# An antibody Fv against a DUF3168 domain-containing protein

The target is a DUF3168 domain-containing protein from Hyphomicrobiales.

Target sequence: MPSIETQIWLALKGRVQALVLSPTLPIAWPNETYIPSPTQNYLRVTHVPNVNRRLFIGSTEPHQRIGLLQVDVFAKKNQDASVAAEIAGQVAAWFPTDLRLTYGTVAVRITKAPDVAQAIADDTHWLVPTSVEYECFA

Starting Fv, numbered sequentially along each chain: VH: EVQLVESGGGLVQPGGSLRLSCAASGFEVRYYYMHWVRQAPGKGLEWVAAINAYNGNTYYADSVKGRFTISADTSKNTAYLQMNSLRAEDTAVYYCSRLDPRSSENVWGQGTLVTVSS VL: DIQMTQSPSSLSASVGDRVTITCRASQDIDYYLAWYQQKPGKAPKLLIYSADKLRSGVPSRFSGSRSGTDFTLTISSLQPEDFATYYCQQLYNLPWTFGQGTKVEIK

This is the structural model for those sequences.
Amino acid sequence: MPSIETQIWLALKGRVQALVLSPTLPIAWPNETYIPSPTQNYLRVTHVPNVNRRLFIGSTEPHQRIGLLQVDVFAKKNQDASVAAEIAGQVAAWFPTDLRLTYGTVAVRITKAPDVAQAIADDTHWLVPTSVEYECFA
Amino acid sequence: EVQLVESGGGLVQPGGSLRLSCAASGFEVRYYYMHWVRQAPGKGLEWVAAINAYNGNTYYADSVKGRFTISADTSKNTAYLQMNSLRAEDTAVYYCSRLDPRSSENVWGQGTLVTVSS
Amino acid sequence: DIQMTQSPSSLSASVGDRVTITCRASQDIDYYLAWYQQKPGKAPKLLIYSADKLRSGVPSRFSGSRSGTDFTLTISSLQPEDFATYYCQQLYNLPWTFGQGTKVEIK
Repeated sequence: MPSIETQIWLALKGRVQALVLSPTLPIAWPNETYIPSPTQNYLRVTHVPNVNRRLFIGSTEPHQRIGLLQVDVFAKKNQDASVAAEIAGQVAAWFPTDLRLTYGTVAVRITKAPDVAQAIADDTHWLVPTSVEYECFA
Repeated sequence: EVQLVESGGGLVQPGGSLRLSCAASGFEVRYYYMHWVRQAPGKGLEWVAAINAYNGNTYYADSVKGRFTISADTSKNTAYLQMNSLRAEDTAVYYCSRLDPRSSENVWGQGTLVTVSS
Repeated sequence: DIQMTQSPSSLSASVGDRVTITCRASQDIDYYLAWYQQKPGKAPKLLIYSADKLRSGVPSRFSGSRSGTDFTLTISSLQPEDFATYYCQQLYNLPWTFGQGTKVEIK
């Protein structure tokens, strides 16, 4: 059985892997080499585990584990500005508030509607950061 | 653990109607695209329809547009395919599935037979 | 809509043979292609996802590959239980269309 931290990541990863967009976009995963094409939209995933909060006195009681799943939308330049916004909107809708994701012994809950930030220019892409906050009691 | 069970198939006359059900367990349908795929006797697989139950987006194959309606009842954790104006060429085994584009987590039911015959 | 052209439509082979089935997409679908095995009276069973990734529990004699818009399913040493019909499916753009199928018969 993987550790709790690994189970949390695998629950989140599974949700990202199941993301339905048309067309389906490639994903730059954490700790994997990805070389983006300037002519292709893609997503970048970053996992930021943040805080394990102890809710009870006993050492065997579950902790509140809070973190962030960052799903950055990279939209190629020279297309309508609505393309990046639409992709980011669909990513945010894929992680609705109270969504429960299970893996092994953990259940991860999305705690609020994801934050979609203002687009930022990159060399070859527009970047739209999309931040997904979650919690898990384990 | 994750399971899909179709029901509601049967014999129906041309022009008739039938409603298929796909009961899900082990996950909540409102968070996934649910699909219907059919297979006529001796023929290949044909994608029919999809729904995202959370936002209500639906998609249909041209062969069924205007006649079939996909829906979901999240309180019953069930997807539906309402089939109206049925034709002989709609005779098929209808599968319900949860299809993921990047993973091995695809889930299929065992199918329900619809026969459209006088 | 993306058309998937699968070939051959059927083939006969002996146990131990190497079998190759191809699908061609009508446009670029990147690596978003699945291969299924279907036996009579059963639902399709996923063998290969993402063009070349073997599903857990599927025998290693099955493999997938991609060259541009051409995709190949290979069975390196055909076994009696591999008698089935095989389908490809693109998962790039909705509707997620299937190839016509390839029936594999054991001589």

All structures and changes in binding described here are computed predictions, and none has been checked by experiment.

## Light-chain CDR3 and the target's Val20–Pro26 loop

The first design changes light-chain leucine 94, whose backbone hydrogen-bonds to target Ser22, to phenylalanine. The modelled interaction gets stronger, and this becomes the running best. The backbone bond stays, the ring packs against target Val20 and Ser22, and heavy-chain Pro101 picks up target Thr24. The larger side chain probably covers nonpolar surface that leucine leaves open.

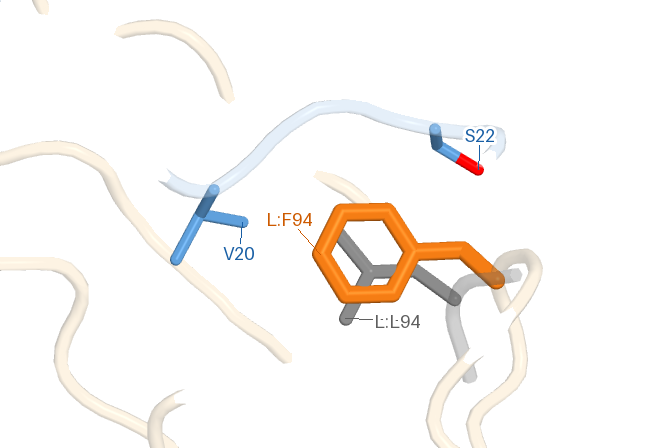
Light-chain leucine 94 to phenylalanine beside target Val20 and Ser22, with the old side chain gray, the new one orange and target residues blue. Here and below, any dashes link polar atoms that lie close in one sampled model; the text counts only contacts that most of the models share.

Next come heavy-chain proline 101 to asparagine, light-chain tyrosine 32 to phenylalanine and light-chain tyrosine 92 to asparagine. All three old residues touch target Thr24. Light-chain Tyr32 also hydrogen-bonds to the backbone of target Leu25, while Tyr92 lies against target Pro23 and bonds to Thr24 through its own backbone. The modelled interaction gets much weaker. No reliable pose emerges, so the contacts cannot explain the loss.

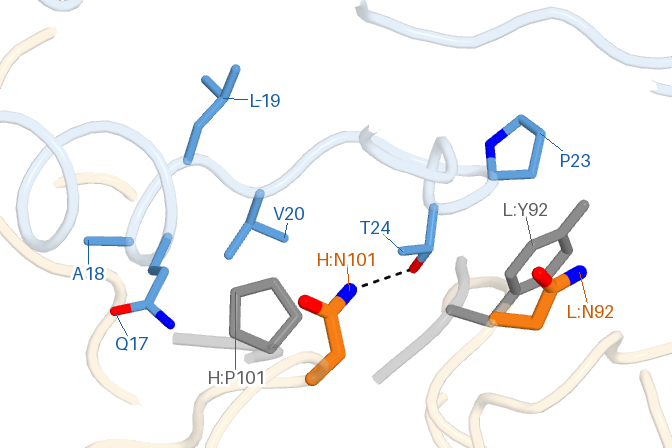
Light-chain tyrosine 92 to asparagine and heavy-chain proline 101 to asparagine, with target Gln17 to Val20, Pro23 and Thr24.

## Where the two CDR3 loops meet the target

Heavy-chain arginine 102 to isoleucine is combined with light-chain tyrosine 32 to isoleucine and light-chain asparagine 93 to phenylalanine. The arginine hydrogen-bonds to the target backbone at Gln17, Leu19 and Leu25 and leans on Gln17 and Ile27. The tyrosine contacts target Thr24 and Leu25, and the asparagine bonds to target Ser22 and touches Pro23. The result is a far weaker modelled interaction, with the Fv's placement uncertain. Losing hydrogen-bonding side chains at all three sites is a plausible cause.

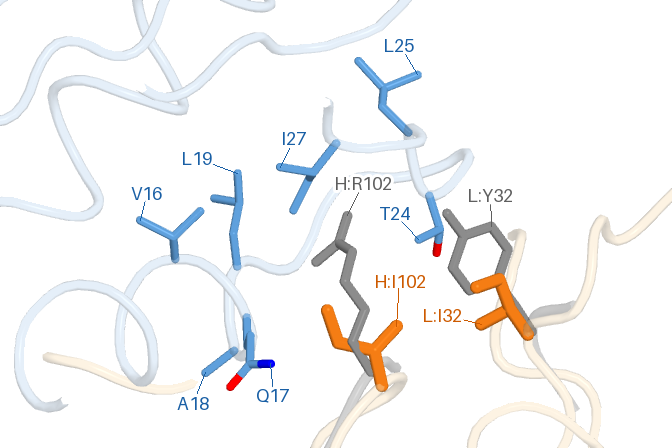
Heavy-chain arginine 102 to isoleucine and light-chain tyrosine 32 to isoleucine, overlaid on the earlier pose near target Gln17, Leu19, Thr24, Leu25 and Ile27.

Another design pairs heavy-chain tyrosine 33 to leucine with light-chain tyrosine 92 to glutamine. The first ring rests on target Val20 and Trp94, the second on target Pro23 and Thr24. Here the modelled interaction weakens sharply. The leucine reaches only Val20, the glutamine keeps only a backbone-to-backbone bond with Thr24, and light-chain Phe94 comes off Val20. Both rings may supply packing that their replacements cannot, though their shares are not separable.

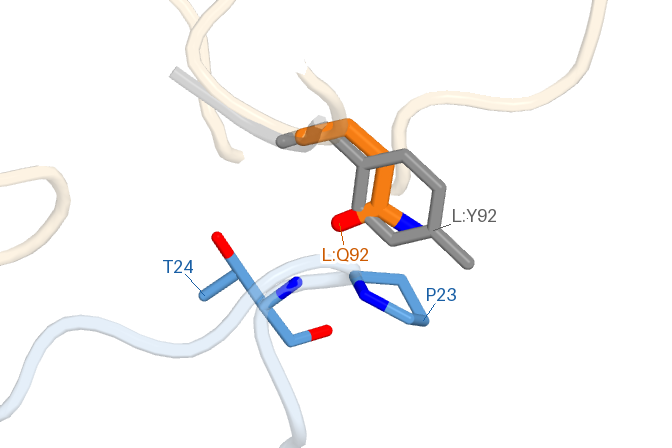
Light-chain tyrosine 92 to glutamine beside target Pro23 and Thr24.

The next edits are heavy-chain arginine 102 to lysine, light-chain aspartate 30 to leucine and light-chain phenylalanine 94 to arginine. Arg102 makes its bonds to the target backbone, Asp30 only grazes target Pro26 and Gln40, and Phe94 covers target Val20 and Ser22. The modelled interaction becomes much weaker, and there is no dependable pose to inspect. Lysine lacks arginine's spread of donors, and a charge beside Val20 could be costly, but both explanations are conjecture.

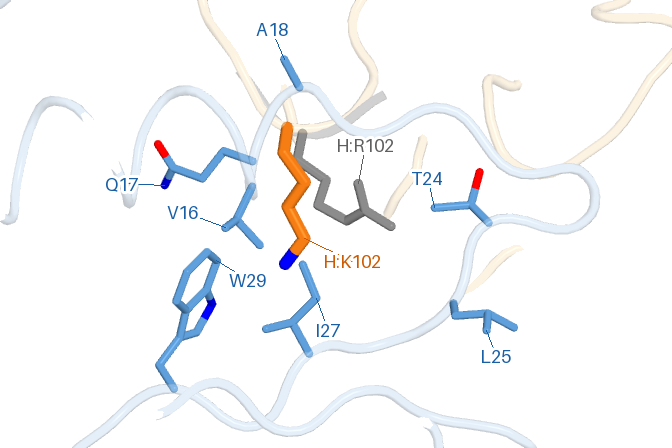
Heavy-chain arginine 102 to lysine, overlaid on the earlier pose near target Gln17, Thr24, Leu25, Ile27 and Trp29.

Light-chain tyrosine 32 to phenylalanine is then made alone, keeping a ring beside target Thr24 but removing the hydroxyl that bonds to the Leu25 backbone. The modelled interaction is about the same, so the running best stays. Phenylalanine lies against target Thr24, Leu25 and Pro26, and this broader packing seems to offset the missing bond.

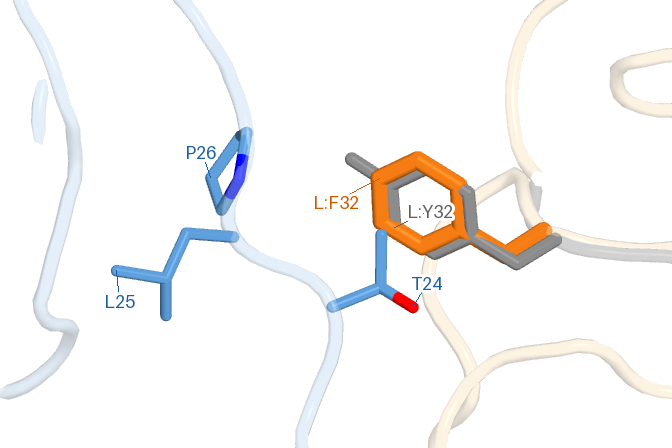
Light-chain tyrosine 32 to phenylalanine beside target Thr24, Leu25 and Pro26.

Heavy-chain arginine 102 to tryptophan comes with light-chain leucine 91 to glutamine. The arginine bridges target Gln17, Leu19 and Leu25, and the leucine's backbone bonds to target Thr24. This pair makes the modelled interaction much weaker. The complex has no well-defined arrangement, leaving it unclear whether the bulky indole or the polar glutamine is responsible.

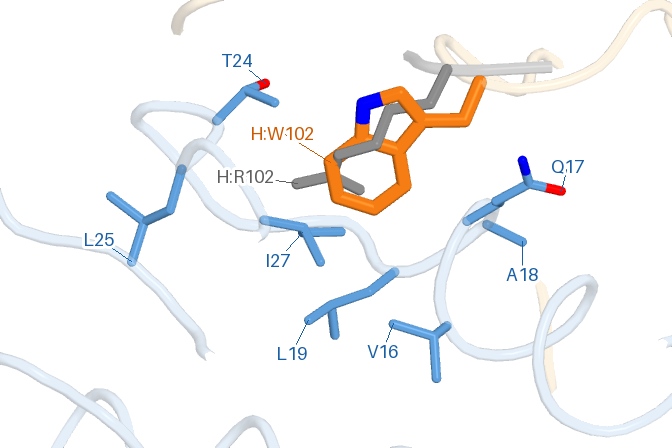
Heavy-chain arginine 102 to tryptophan, overlaid on the earlier pose near target Gln17, Leu19, Thr24, Leu25 and Ile27.

## Around target Pro96, Pro23 and Gln17

The following design changes heavy-chain tyrosine 54, which touches target Ala93 and Pro96, to phenylalanine, and light-chain tyrosine 92, on target Pro23 and Thr24, to tryptophan. A much weaker modelled interaction follows, without a trustworthy pose to explain it. Keeping both positions aromatic is evidently not enough.

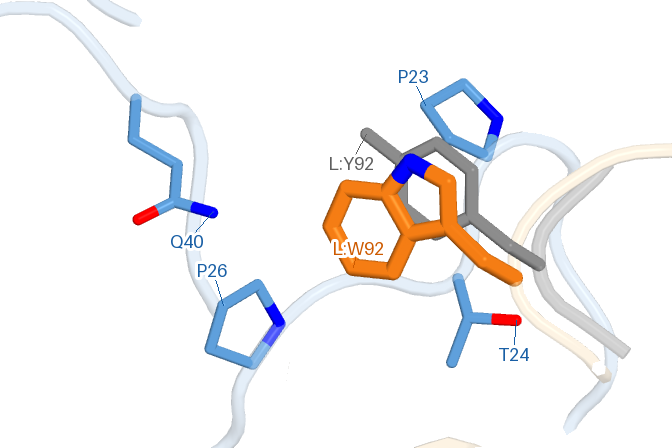
Light-chain tyrosine 92 to tryptophan, with target Pro23, Thr24, Pro26 and Gln40.

Heavy-chain arginine 102 to tyrosine, on its own, replaces the side chain that bonds to the target backbone at Gln17, Leu19 and Leu25. The modelled interaction is essentially unchanged, and the running best stands. The tyrosine keeps a bond to Leu25, pairs backbone to backbone with Gln17, and packs among target Gln17, Leu19, Thr24, Leu25 and Ile27. Among other shifts, heavy-chain Tyr32 meets target Ala18 and light-chain Asp30 bonds to target Gln40. Packing appears to substitute for part of the arginine's polar network.

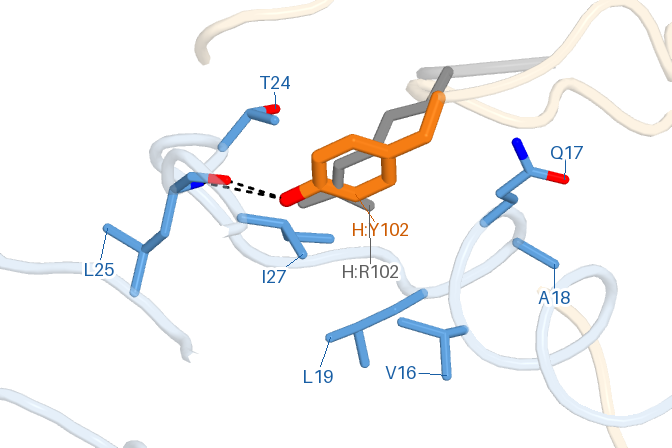
Heavy-chain arginine 102 to tyrosine among target Gln17, Leu19, Thr24, Leu25 and Ile27.

Heavy-chain arginine 102 to tyrosine and light-chain tyrosine 32 to phenylalanine, whose old side chains both bond to target Leu25, now join heavy-chain tyrosine 33 to phenylalanine, at the contact with target Val20 and Trp94. The modelled interaction gets stronger, and all three edits enter the running best. Heavy-chain Phe33 keeps both partners, the other two rings pack as they do singly, and heavy-chain Pro101 trades target Thr24 for Ala18 and Val20. Since two of the edits are neutral alone, the gain may come from dropping the hydroxyl at heavy-chain 33 in nonpolar surroundings, or from the combination.

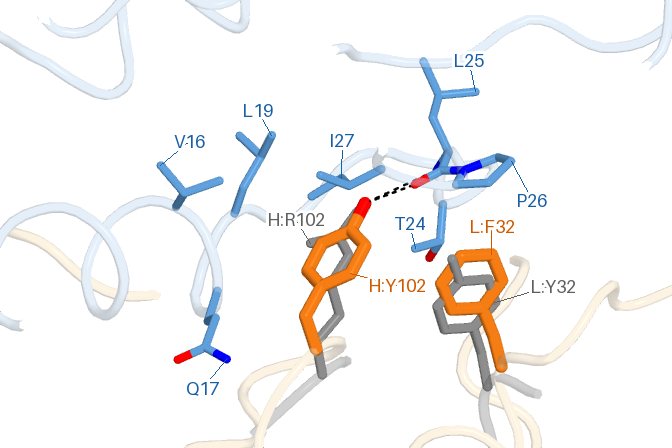
Heavy-chain arginine 102 to tyrosine and light-chain tyrosine 32 to phenylalanine, with target Gln17, Leu19 and Thr24 to Ile27.

## The light chain along target Ser22 to Pro26

On this background, heavy-chain serine 103 to proline accompanies light-chain asparagine 93 to methionine. The serine touches target Gln17, and the asparagine bonds to target Ser22 and rests on Pro23. The modelled interaction holds about level, and neither edit is kept. Proline makes no consistent target contact and methionine retains only Pro23, while heavy-chain Tyr102 exchanges packing on target Leu19 and Leu25 for Trp29. The lost contacts seem either minor or compensated.

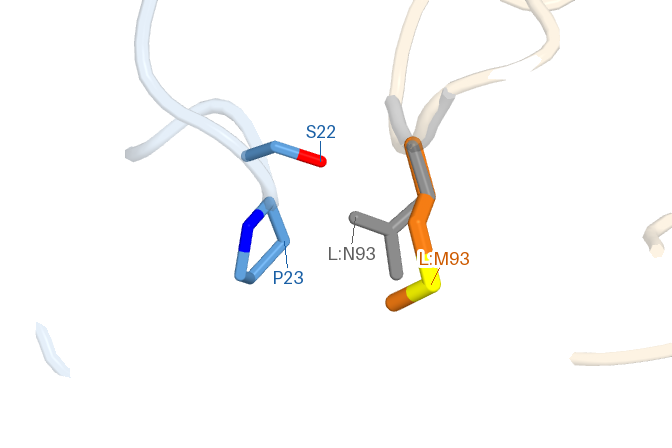
Light-chain asparagine 93 to methionine beside target Ser22 and Pro23.

Light-chain phenylalanine 94 to threonine puts a small, branched residue where the ring meets target Val20 and Ser22. The modelled interaction gets much weaker. Threonine only brushes Ser22, and heavy-chain Tyr102 loses a backbone bond to target Gln17. The side chain is probably too short to cover Val20.

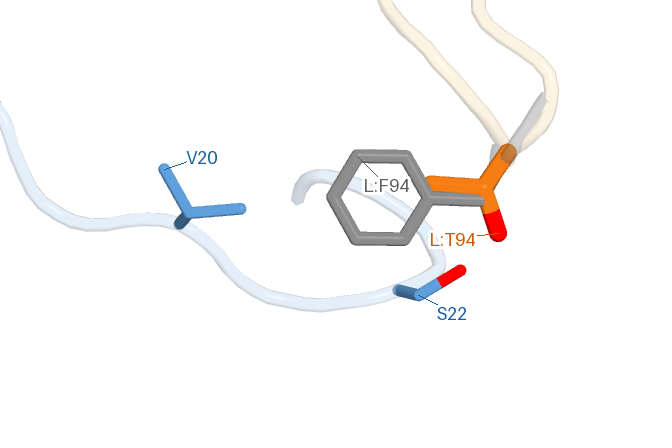
Light-chain phenylalanine 94 to threonine beside target Val20 and Ser22.

At the same contact, light-chain phenylalanine 94 to serine is tried with heavy-chain serine 103 to asparagine, next to target Gln17. Again the modelled interaction is far weaker. The new serine bonds to target Ser22 through both backbone and side chain, and the asparagine still touches Gln17, though heavy-chain Pro101 and Tyr102 each lose some contact. Read alongside the threonine result, this suggests that extra hydrogen bonding cannot replace the ring's packing on Val20.

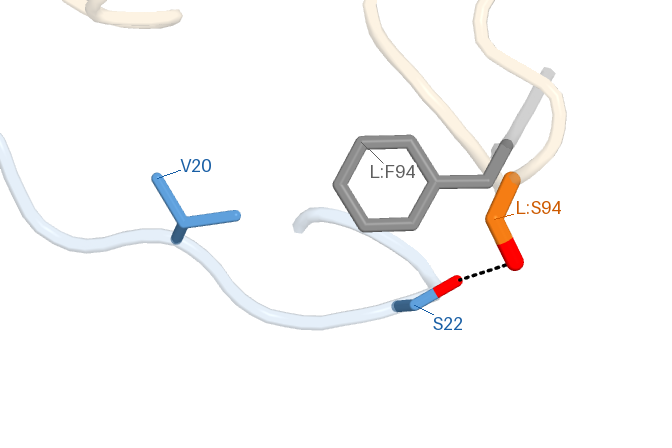
Light-chain phenylalanine 94 to serine beside target Val20 and Ser22.

Light-chain phenylalanine 32 to histidine alters the ring lying across target Thr24, Leu25 and Pro26. This weakens the modelled interaction greatly. Histidine keeps only Thr24, the Fv shifts on the target, and light-chain Phe94 loses its backbone bond to target Ser22. A smaller, more polar ring apparently seats this stretch of loop less well.

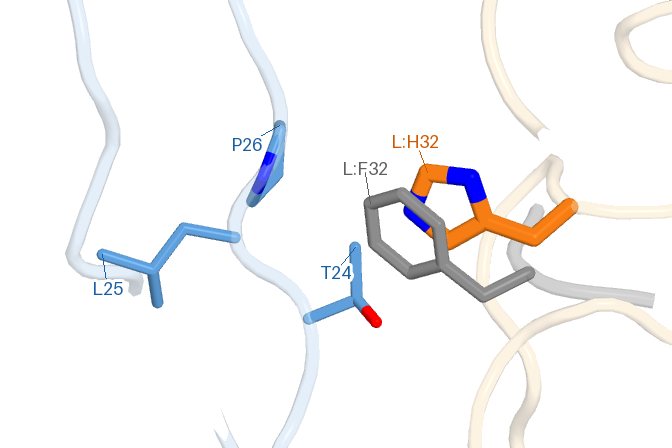
Light-chain phenylalanine 32 to histidine beside target Thr24, Leu25 and Pro26.

Light-chain phenylalanine 32 to asparagine places an amide against those same target residues. The modelled interaction comes out much weaker. No convincing pose is available, but the result fits a preference for a large, mostly nonpolar ring here.

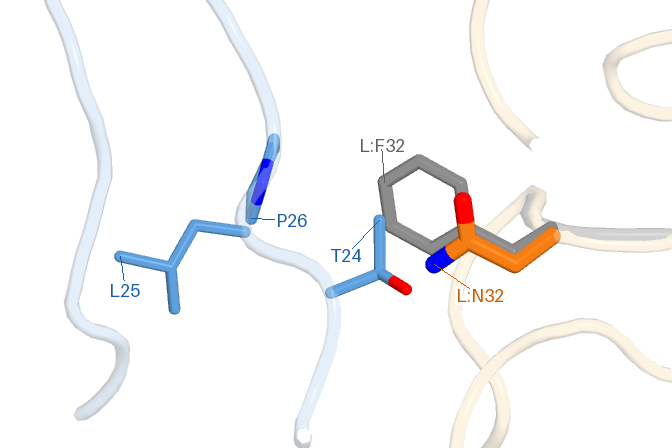
Light-chain phenylalanine 32 to asparagine, overlaid on the earlier pose beside target Thr24, Leu25 and Pro26.

## Around target Ala18 and Val20

Heavy-chain aspartate 100 to threonine is paired with heavy-chain proline 101 to valine. Both old residues touch target Ala18, and the proline also reaches Leu19 and Val20. The modelled interaction gets stronger, making this the running best. The contacts do not explain why: both new residues only skim target Gln17, valine also skims Thr24, and heavy-chain Tyr102 loses its backbone pairing with Gln17 and its packing on Leu25. Removing a partly buried charge or relaxing the loop might help, but neither edit is tested alone.

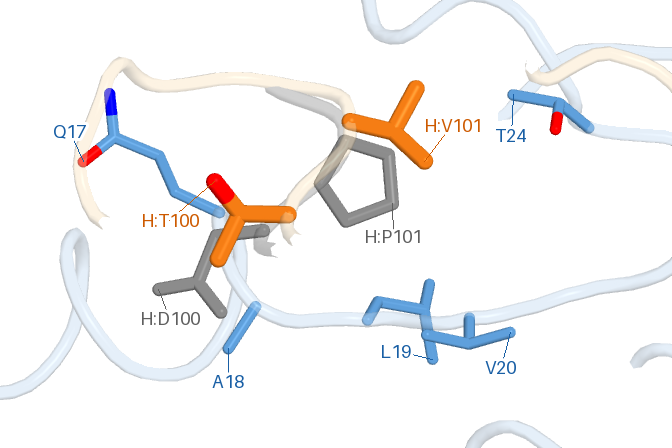
Heavy-chain aspartate 100 to threonine and proline 101 to valine, with target Gln17 to Val20 and Thr24.

Heavy-chain phenylalanine 33 to tyrosine and light-chain phenylalanine 94 to leucine restore two starting residues. Both rings touch target Val20, the first also meeting target Trp94 and the second target Ser22. The modelled interaction gets weaker. Tyrosine keeps the same partners, whereas leucine retains only the backbone bond to Ser22. Lost packing at light-chain 94 is the likelier cause, in line with the first design, although the restored hydroxyl may contribute.

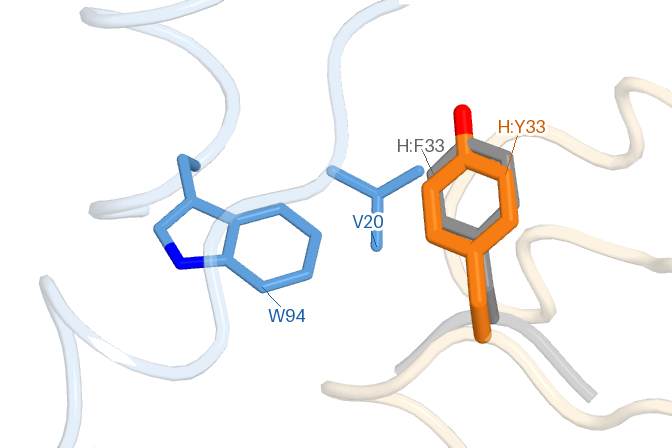
Heavy-chain phenylalanine 33 to tyrosine beside target Val20 and Trp94.

## The whole interface

The best design overall carries heavy-chain Phe33, Thr100, Val101 and Tyr102 with light-chain Phe32 and Phe94. Its modelled interaction is much stronger than that of the starting Fv, and its interface is predicted with confidence.

Final sequence: VH: EVQLVESGGGLVQPGGSLRLSCAASGFEVRYYFMHWVRQAPGKGLEWVAAINAYNGNTYYADSVKGRFTISADTSKNTAYLQMNSLRAEDTAVYYCSRLTVYSSENVWGQGTLVTVSS VL: DIQMTQSPSSLSASVGDRVTITCRASQDIDYFLAWYQQKPGKAPKLLIYSADKLRSGVPSRFSGSRSGTDFTLTISSLQPEDFATYYCQQLYNFPWTFGQGTKVEIK

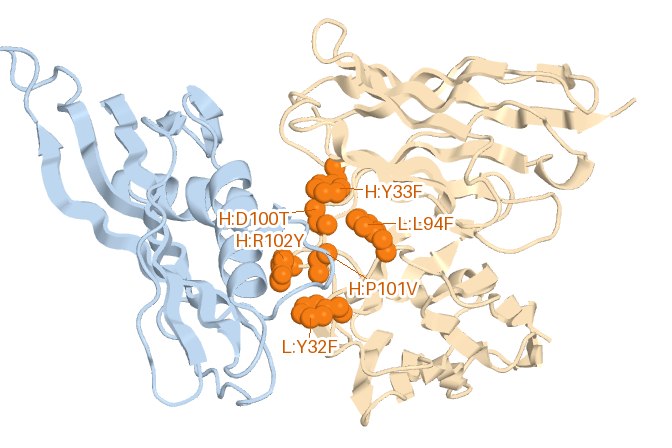
The final complex, with the target pale blue, the Fv pale orange and side chains that differ from the start as orange spheres.

The predictions favor aromatic packing along the target loop from Leu19 to Ile27. Phenylalanine at light-chain 94 covers target Val20 and Ser22, and phenylalanine or tyrosine suits light-chain 32 beside Thr24 and Leu25. A ring at heavy-chain 33 spans target Val20 and Trp94. Heavy-chain 102 takes tyrosine or arginine, both able to pack against target Gln17 and Ile27 while bonding to the Leu25 backbone. Next to it, threonine and valine at 100 and 101 are favored as a pair.

These sit among contacts retained from the start. The backbone of light-chain 91, 92 and 94 bonds to target Thr24 and Ser22, light-chain Tyr92 and Trp96 cover target Pro23 and Val20 respectively, and heavy-chain Tyr31 and Tyr54 rest on target Pro96. Heavy-chain 103 and light-chain 93 look more tolerant of change.

The predictions disfavor small polar residues at light-chain 94, and histidine or asparagine at light-chain 32. Every design that replaces light-chain Tyr92, puts leucine at heavy-chain 33, or puts isoleucine, lysine or tryptophan at heavy-chain 102 is also predicted to bind much more weakly, though each carries other edits, so those warnings are less certain.